The starting design is a nanobody directed at a flavin reductase-like domain-containing protein from Pseudomonadota.

Target: MEFDTRSLRDALGLFVTGVTVITARNEAGVPFGVTANSFNSVSMDPPLILWSLSRASRNVSAFKKAEHFCVHILRENQQELSRRFAMSDIDKFEGMEFEPGAGGVPILPGSAARLECRTYAQHDGGDHVIFLGEVIRIAADHDARPLLFHGGRYAVLSDTINS

Starting nanobody: QVQLQESGGGLVQAGGSLRLSCAASGTNFEDDSFGWYRQAPGKERELVASIVSERFTNYADSVKGRFTISRDNAKNTVYLQMNSLKPEDTAVYYCAVLQPDPYSLSDFKQYWGQGTQVTVSS

Predicted complex (target, then binder):
């Protein structure tokens, strides 16, 4: 290879993303979730989205078995929620109020949008698994401003170009 | 380069108090999450307390009400106030930081300090 892993990571980090928290329940009915910025849209008919998760994640096996999951597109004031669900050694749901969604998945409050998904397909992505979800229920706050991630830093939107 | 330096450990009698400090450098301190872990002889390392912000902390059940984690952003320092210490709190205590990868919020790198010994005598 003509480049090292750090150079690739730094280059990929120039691509600004939103931030998501993705939730599900394991086979024992225990809620779990992770922060991810690998989310993207895939298809309108059927309505598909994708995201990917490292095979090294403690949650990858449970996500591979999950029939439903919820994607929460985070609002600009939810940096703390993002950091909470990025941690691996805590009970991420302790002291948190959440409601059941499709398939019983945890619905977290306050997001800019949420997409409740039925697992559609899974694909090999090298050291990651690519998850496709069919969107079966949505909620959105169209006035919300999203939380962003760029260059390893959280960010917020500025004014639009034509404002 | 991330560096974490623990201090404040030592020998204390049961019922006593200690305050551990973790000085951090090479981090985006205000953006990063921190934790205190401990490892007793013959046991696995366990999370004791974690802090995302002053308003969001988490504690192991065995230390709730006795230990308090806090941070001072001006000093780039995380603290663990340990009160009402018990012999079973005897362990090496480690500071850890969870730093996001520039590319991925799912692929965090965890960095560890060298540890500080806490010994609680009966």
């Amino acid at each position: 290879m003509e480049f090292d892993t750090r150079s690739l990571r730094d280059a990929l980090g120039l691509f600004v993303t939103g931030v998501t928290v993705i939730t599900a329940r394991n086979e024992a009915g225990v809620p779990f979730g992770v922060t991810a910025n690998s989310f993207n849209s895939v298809s309108m008919d059927p309505p598909l989205i994708l995201w990917s998760l490292s095979r090294a994640s403690r949650n990858v096996s449970a996500f591979k078995k999950a029939e439903h999951f919820c994607v929460h597109i985070l609002r600009e004031n939810q940096q703390e929620l993002s950091r909470r669900f990025a941690m691996s050694d805590i009970d991420k749901f302790e002291g948190m109020e959440f409601e059941p969604g499709a398939g019983g998945v945890p619905i977290l409050p306050g997001s800019a949008a949420r997409l409740e998904c039925r697992t559609y397909a899974q694909h090999d992505g090298g050291d990651h698994v690519i998850f496709l979800g069919e969107v079966i229920r949505i909620a959105a706050d169209h006035d919300a401003r999203p939380l962003l991630f760029h260059g390893g830093r959280y960010a917020v939107l500025s004014d639009t170009i034509n404002s | 380069q991330v560096q974490l330096q623990e201090s404040g450990g030592g020998l204390v009698q049961a019922g006593g108090s200690l305050r551990l400090s973790c000085a951090a450098s090479g981090t985006n301190f205000e953006d990063d999450s921190f934790g205190w872990y401990r490892q007793a002889p013959g046991k696995e390392r366990e999370l004791v307390a974690s802090i995302v912000s002053e308003r969001f902390t988490n504690y192991a059940d065995s230390v709730k009400g006795r230990f308090t984690i806090s941070r001072d952003n001006a000093k780039n320092t995380v603290y663990l106030q340990m009160n009402s210490l018990k012999p079973e709190d005897t362990a090496v205590y480690y500071c850890a930081v969870l730093q996001p990868d520039p590319y991925s919020l799912s692929d965090f790198k965890q960095y560890w300090g060298q540890g500080t010994q806490v010994t609680v005598s009966s």

Numbering runs sequentially along each chain, not by an antibody scheme. The nanobody's CDR3 loop reaches from the target's Arg9 to Ala86 and Met87, setting its Leu105 against a largely hydrophobic patch. CDR1 and CDR2 meet the helix bearing the target's Glu80 and Arg83, while the framework touches the target's Asp89 and Glu94.

All structures and effects here come from computer prediction, not measurement. Each mutant is made from and compared with the best design so far, called the template.

## Q110K

Gln110, in the binder's CDR3, has no steady contact with the target. Swapping it for lysine is predicted to be neutral, so the template stays. Lys110 forms a salt bridge with the target's Asp89, but such pairs often gain little when water competes for both charges.

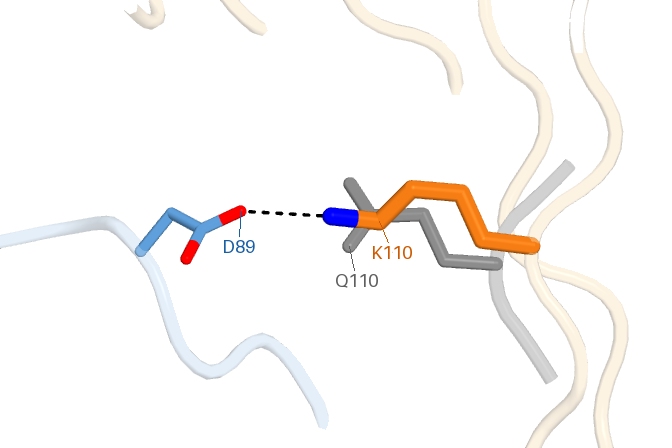
Q110K near the target's Asp89, with the old side chain in gray, the new one in orange and target residues in blue. Dashes in these pictures mark polar contacts in a single prediction; the text goes by what most predictions agree on, which may be fewer bonds.

## P102L

This swap replaces CDR3's Pro102, whose backbone hydrogen-bonds to that of the target's Gly152. The predicted effect is neutral. Leucine keeps the bond and packs against the target's Arg9 and Asp10, but the binder's Ser106 loses its hydrogen bond to the target's Thr35 backbone. Gain and loss may cancel.

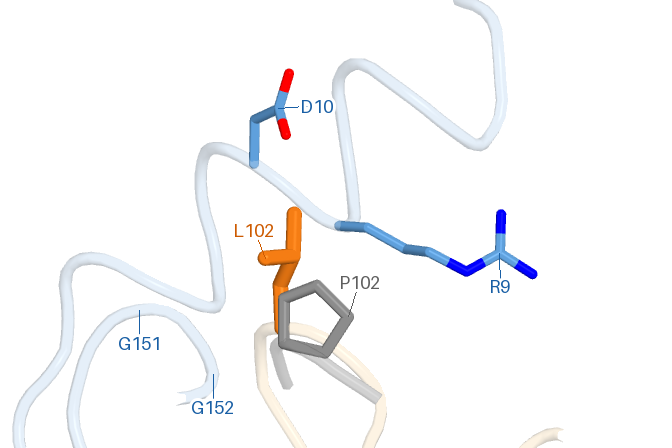
P102L with the target's Arg9, Asp10, Gly151 and Gly152.

## L105H

The binder's Leu105 rests on the target's Val19, Thr35, Asn37, Phe149 and Tyr154, and its backbone hydrogen-bonds to that Asn37. Histidine here is predicted to be deleterious. It only grazes the target's Thr35, Leu53 and Ala86, and the binder's Asp31 and Asp107 lose their links to the target's Arg153 and His128, respectively. A polar ring probably suits this greasy patch poorly.

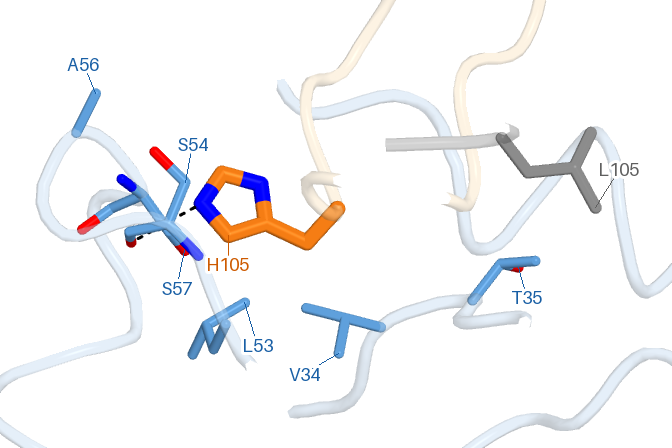
L105H, with the old binder laid onto the new pose, near the target's Thr35, Leu53 and Ser54.

## Y103N

In CDR3, Tyr103 lies against the target's Arg9 and Leu12 and makes a backbone hydrogen bond to the target's Asn37. The asparagine mutant is predicted to be deleterious. Both packing partners remain, but the hydrogen bond goes. The large ring may cover this surface better and help position the backbone.

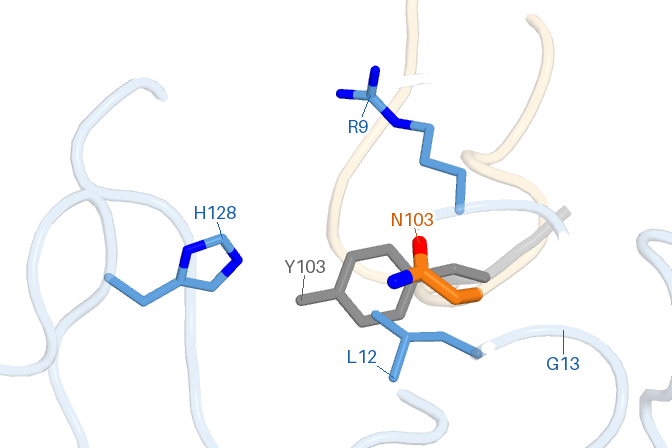
Y103N with the target's Arg9, Leu12, Gly13 and His128.

## F108L

The binder's Phe108 packs against Ala86 on the target. A swap to leucine is predicted to be beneficial, and this mutant becomes the template. Leu108 touches the same alanine, so the contacts do not explain the gain. A smaller hydrophobic side chain may simply fit more easily.

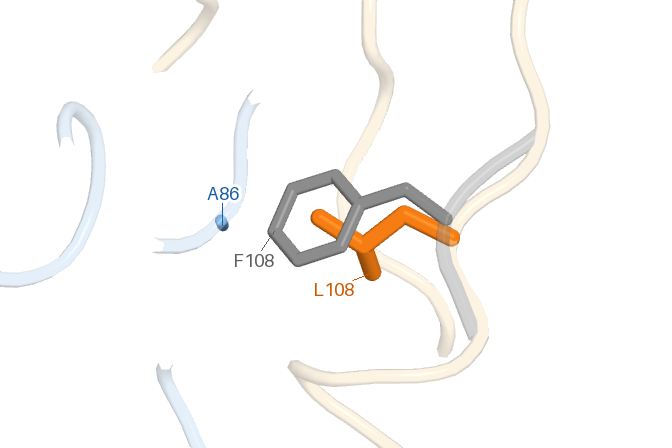
F108L beside the target's Ala86.

## L98W

Near the start of CDR3, Leu98 leans on the target's Met87. Tryptophan is predicted to be beneficial and is carried forward. It keeps that contact and adds a hydrogen bond to the target's Ser88, although the binder's Tyr37 and Asn58 stop packing on the target's Asp89 and Ile90. The indole likely helps by combining a broad nonpolar face with a hydrogen-bond donor.

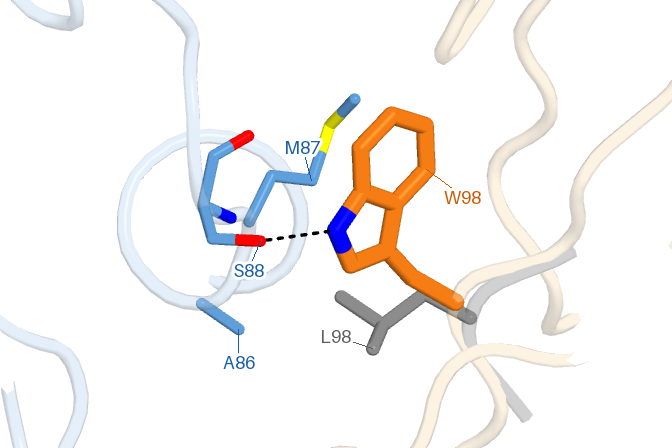
L98W with the target's Ala86, Met87 and Ser88.

## S33R

Ser33, in CDR1, also touches the target's Met87. The prediction for arginine is strongly deleterious. Arg33 packs on the target's Met87 and Arg83 and bonds to the latter's backbone, but brings two positive charges together. Despite new contacts elsewhere, the binder's Asp32 and Val52 lose their backbone hydrogen bonds to that arginine. Crowding and repulsion are plausible causes.

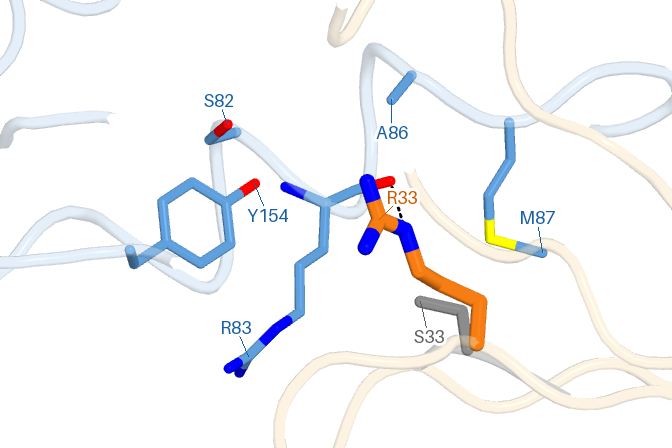
S33R among the target's Ser82, Arg83, Ala86, Met87 and Tyr154.

## S33A

The same binder serine, next to the target's Met87, now becomes alanine. This swap is predicted to be deleterious. The methionine contact survives, yet the same two backbone bonds to the target's Arg83 disappear. Since both a larger and a smaller residue lose them, serine's compact hydroxyl may help organize the surrounding loops.

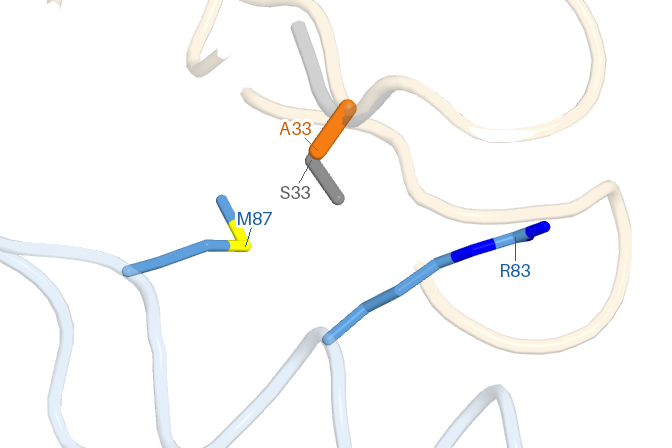
S33A with the target's Arg83 and Met87.

## S104R

CDR3's Ser104 only brushes the target's Asn37. Replacing it with arginine is predicted to be neutral, leaving the template unchanged. Arg104 hydrogen-bonds to the target's Ser52, perhaps gaining just enough to pay for holding a flexible side chain still.

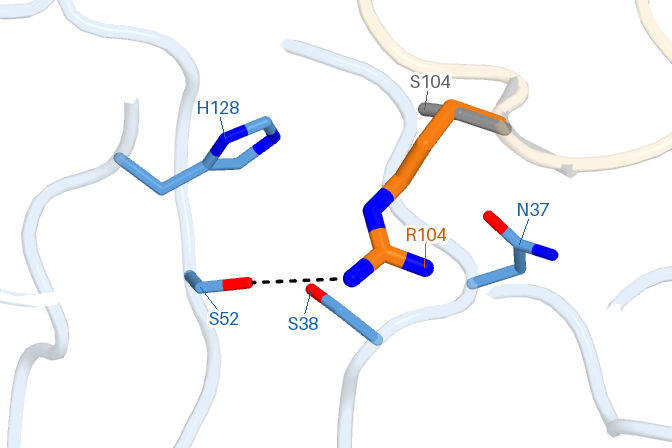
S104R with the target's Asn37, Ser38, Ser52 and His128.

## D31Q

Asp31 of CDR1 packs against the target's Arg153 and forms a salt bridge with it. Glutamine comes out neutral in the prediction. The bridge is gone, but Gln31 packs on the target's Tyr154, bonds to its backbone and makes a backbone hydrogen bond to the target's Arg83. These contacts may make up for the lost charge pair.

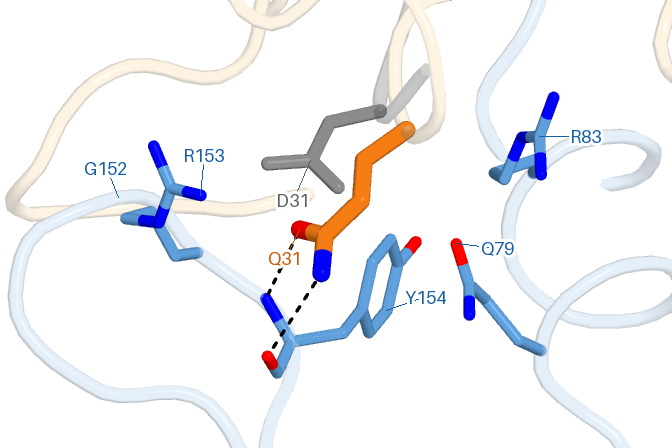
D31Q near the target's Arg83, Arg153 and Tyr154.

## N28D

Another CDR1 residue, Asn28, rests against the target's Arg153. The swap to aspartate is predicted to be deleterious. Asp28 makes a salt bridge with that arginine, so the contacts offer no clear explanation. Possibly another negative charge is unwelcome beside the binder's Glu30, Asp31 and Asp32.

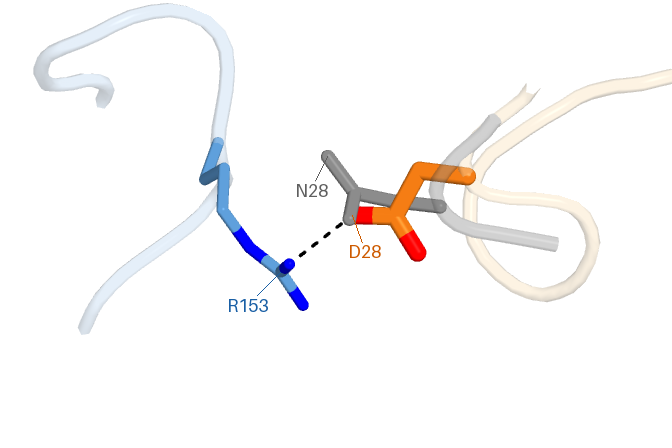
N28D beside the target's Arg153.

## W98N

The template's Trp98 packs on the target's Met87 and hydrogen-bonds to the neighboring Ser88. Asparagine is predicted to be deleterious. It still reaches the methionine but misses the serine, and the binder's Asp32 loses its backbone bond to the target's Arg83. As the comparison with leucine also suggests, tryptophan's size and reach seem to matter.

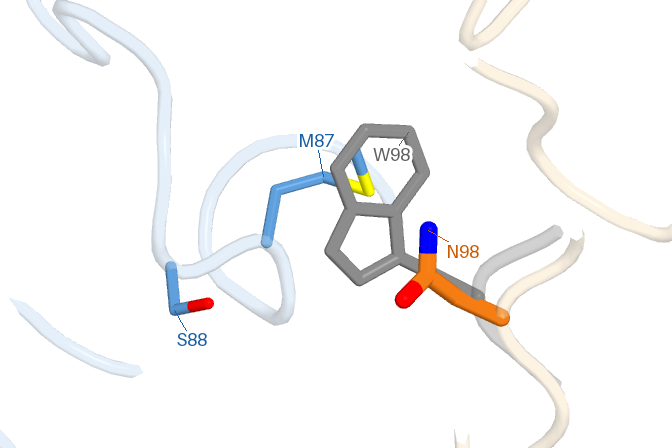
W98N with the target's Met87 and Ser88.

## L105F

This mutant puts phenylalanine in place of the binder's Leu105, on the patch around the target's Val19, Phe149 and Tyr154. The predicted effect is deleterious. Phe105 keeps every packing partner and adds the target's Ala36, but loses its backbone bond to the target's Asn37, while the binder's Ser106 loses its bond to the target's Thr35. With histidine also disfavored, the site appears to prefer leucine's branched shape to a ring.

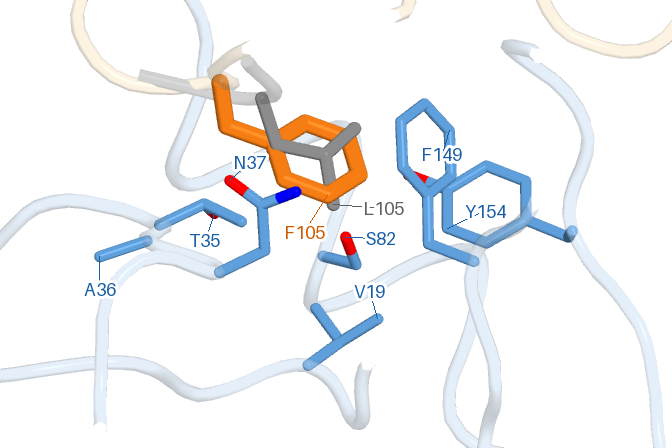
L105F among the target's Val19, Thr35, Ala36, Asn37, Phe149 and Tyr154.

## P100L

Pro100 in CDR3 sits against the target's Phe149. Leucine is predicted to be beneficial, giving a new template. Leu100 packs on the target's Tyr154 instead, and the binder's Pro102 and Tyr103 gain packing on the target's Gly152 and His128, respectively. Releasing proline's backbone constraint may let the loop settle more closely.

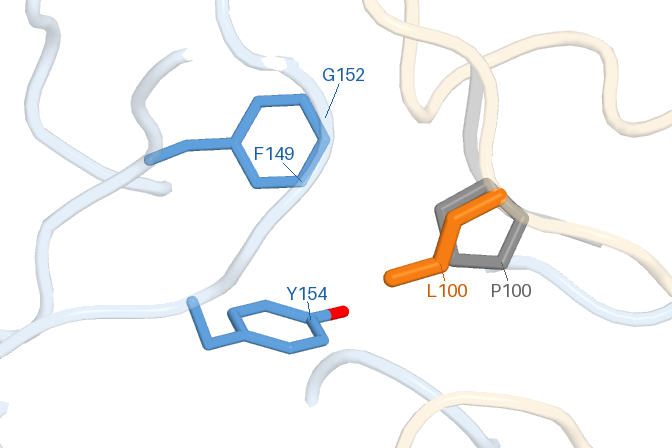
P100L with the target's Phe149, Gly152 and Tyr154.

## N58Q and S104D

Two swaps arrive together: CDR2's Asn58 hydrogen-bonds to the target's Glu94, and CDR3's Ser104 lightly touches the target's Asn37. The pair is predicted to be beneficial, and both enter the template. Gln58 packs on the target's Asp91 and Glu94 and bonds to the backbone of the former, while Asp104 bonds to the target's His128. These gains may outweigh losses that include the salt bridge from the binder's Lys64 to the target's Glu94. Neither swap is tested alone, so neither can take the credit.

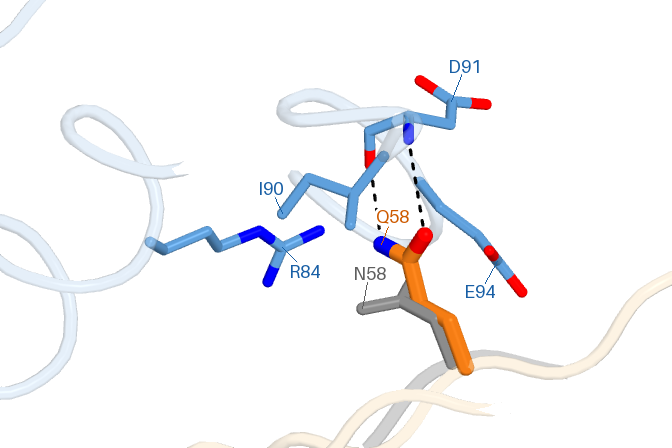
N58Q with the target's Arg84, Ile90, Asp91 and Glu94.

## V52Q and D101W

Val52 in CDR2 packs on the target's Glu80, Arg83 and Met87, with a backbone bond to the arginine. Asp101 in CDR3 forms a salt bridge with the target's Arg9. Changing them to glutamine and tryptophan is predicted to be strongly deleterious. No reliable pose emerges, so new contacts cannot be described. Disturbed packing, the missing charge pair or both could be responsible.

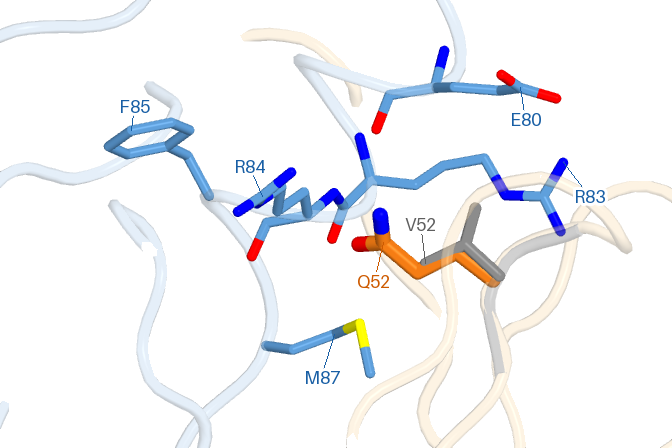
V52Q, with the mutant laid onto the earlier design's pose, near the target's Glu80, Arg83 and Met87.

## Q110L

In the current template, Gln110 skims the target's Ser88 and Asp89. Leucine is predicted to be neutral and is not adopted. It makes only glancing contact with that aspartate. Given the similar result for lysine, this position probably lies too far out to contribute much.

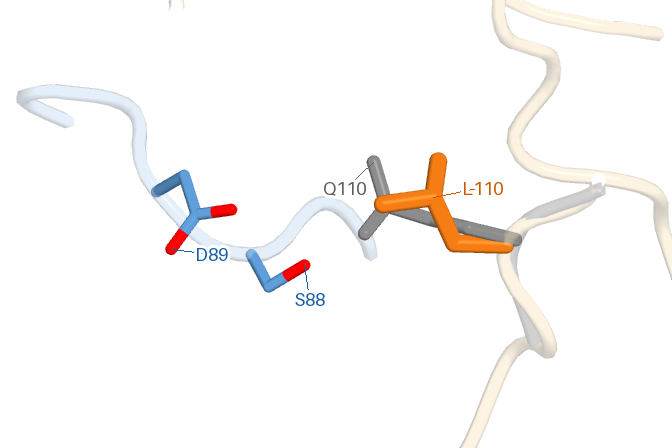
Q110L near the target's Ser88 and Asp89.

## What this target wants

The best design carries N58Q, L98W, P100L, S104D and F108L. It is predicted to be far better than the start, with a confidently modelled interface.

Final nanobody: QVQLQESGGGLVQAGGSLRLSCAASGTNFEDDSFGWYRQAPGKERELVASIVSERFTQYADSVKGRFTISRDNAKNTVYLQMNSLKPEDTAVYYCAVWQLDPYDLSDLKQYWGQGTQVTVSS

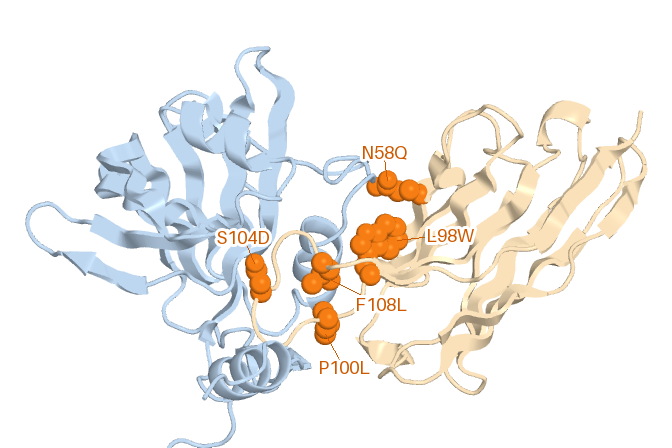
The final complex, with the target in pale blue, the binder in pale orange and side chains that differ from the start as orange spheres.

The predictions favor a well-fitted, largely hydrophobic CDR3. That means the binder's Leu105 on the target's Val19 and Phe149 patch, Leu100 on the target's Tyr154 and Leu108 on the target's Ala86. Large aromatics suit two binder positions: Trp98 against the target's Met87 and Ser88, and Tyr103 against the target's Arg9 and Leu12.

Around that core, they favor a small, polar Ser33 in the binder, preserving the backbone bonds to the target's Arg83, and an uncharged Asn28. The binder's Gln58 and Asp104 are supported as a pair, and its Val52 and Asp101 are best kept, since replacing both is strongly disfavored.

The predictions argue against rings at binder position 105, asparagine at 98 or 103, and arginine or alanine at 33. Binder positions 31, 102 and 110 tolerate the swaps tried. An added salt bridge is no guarantee of progress, as neither Asp28 nor Lys110 improves the binder's predicted binding.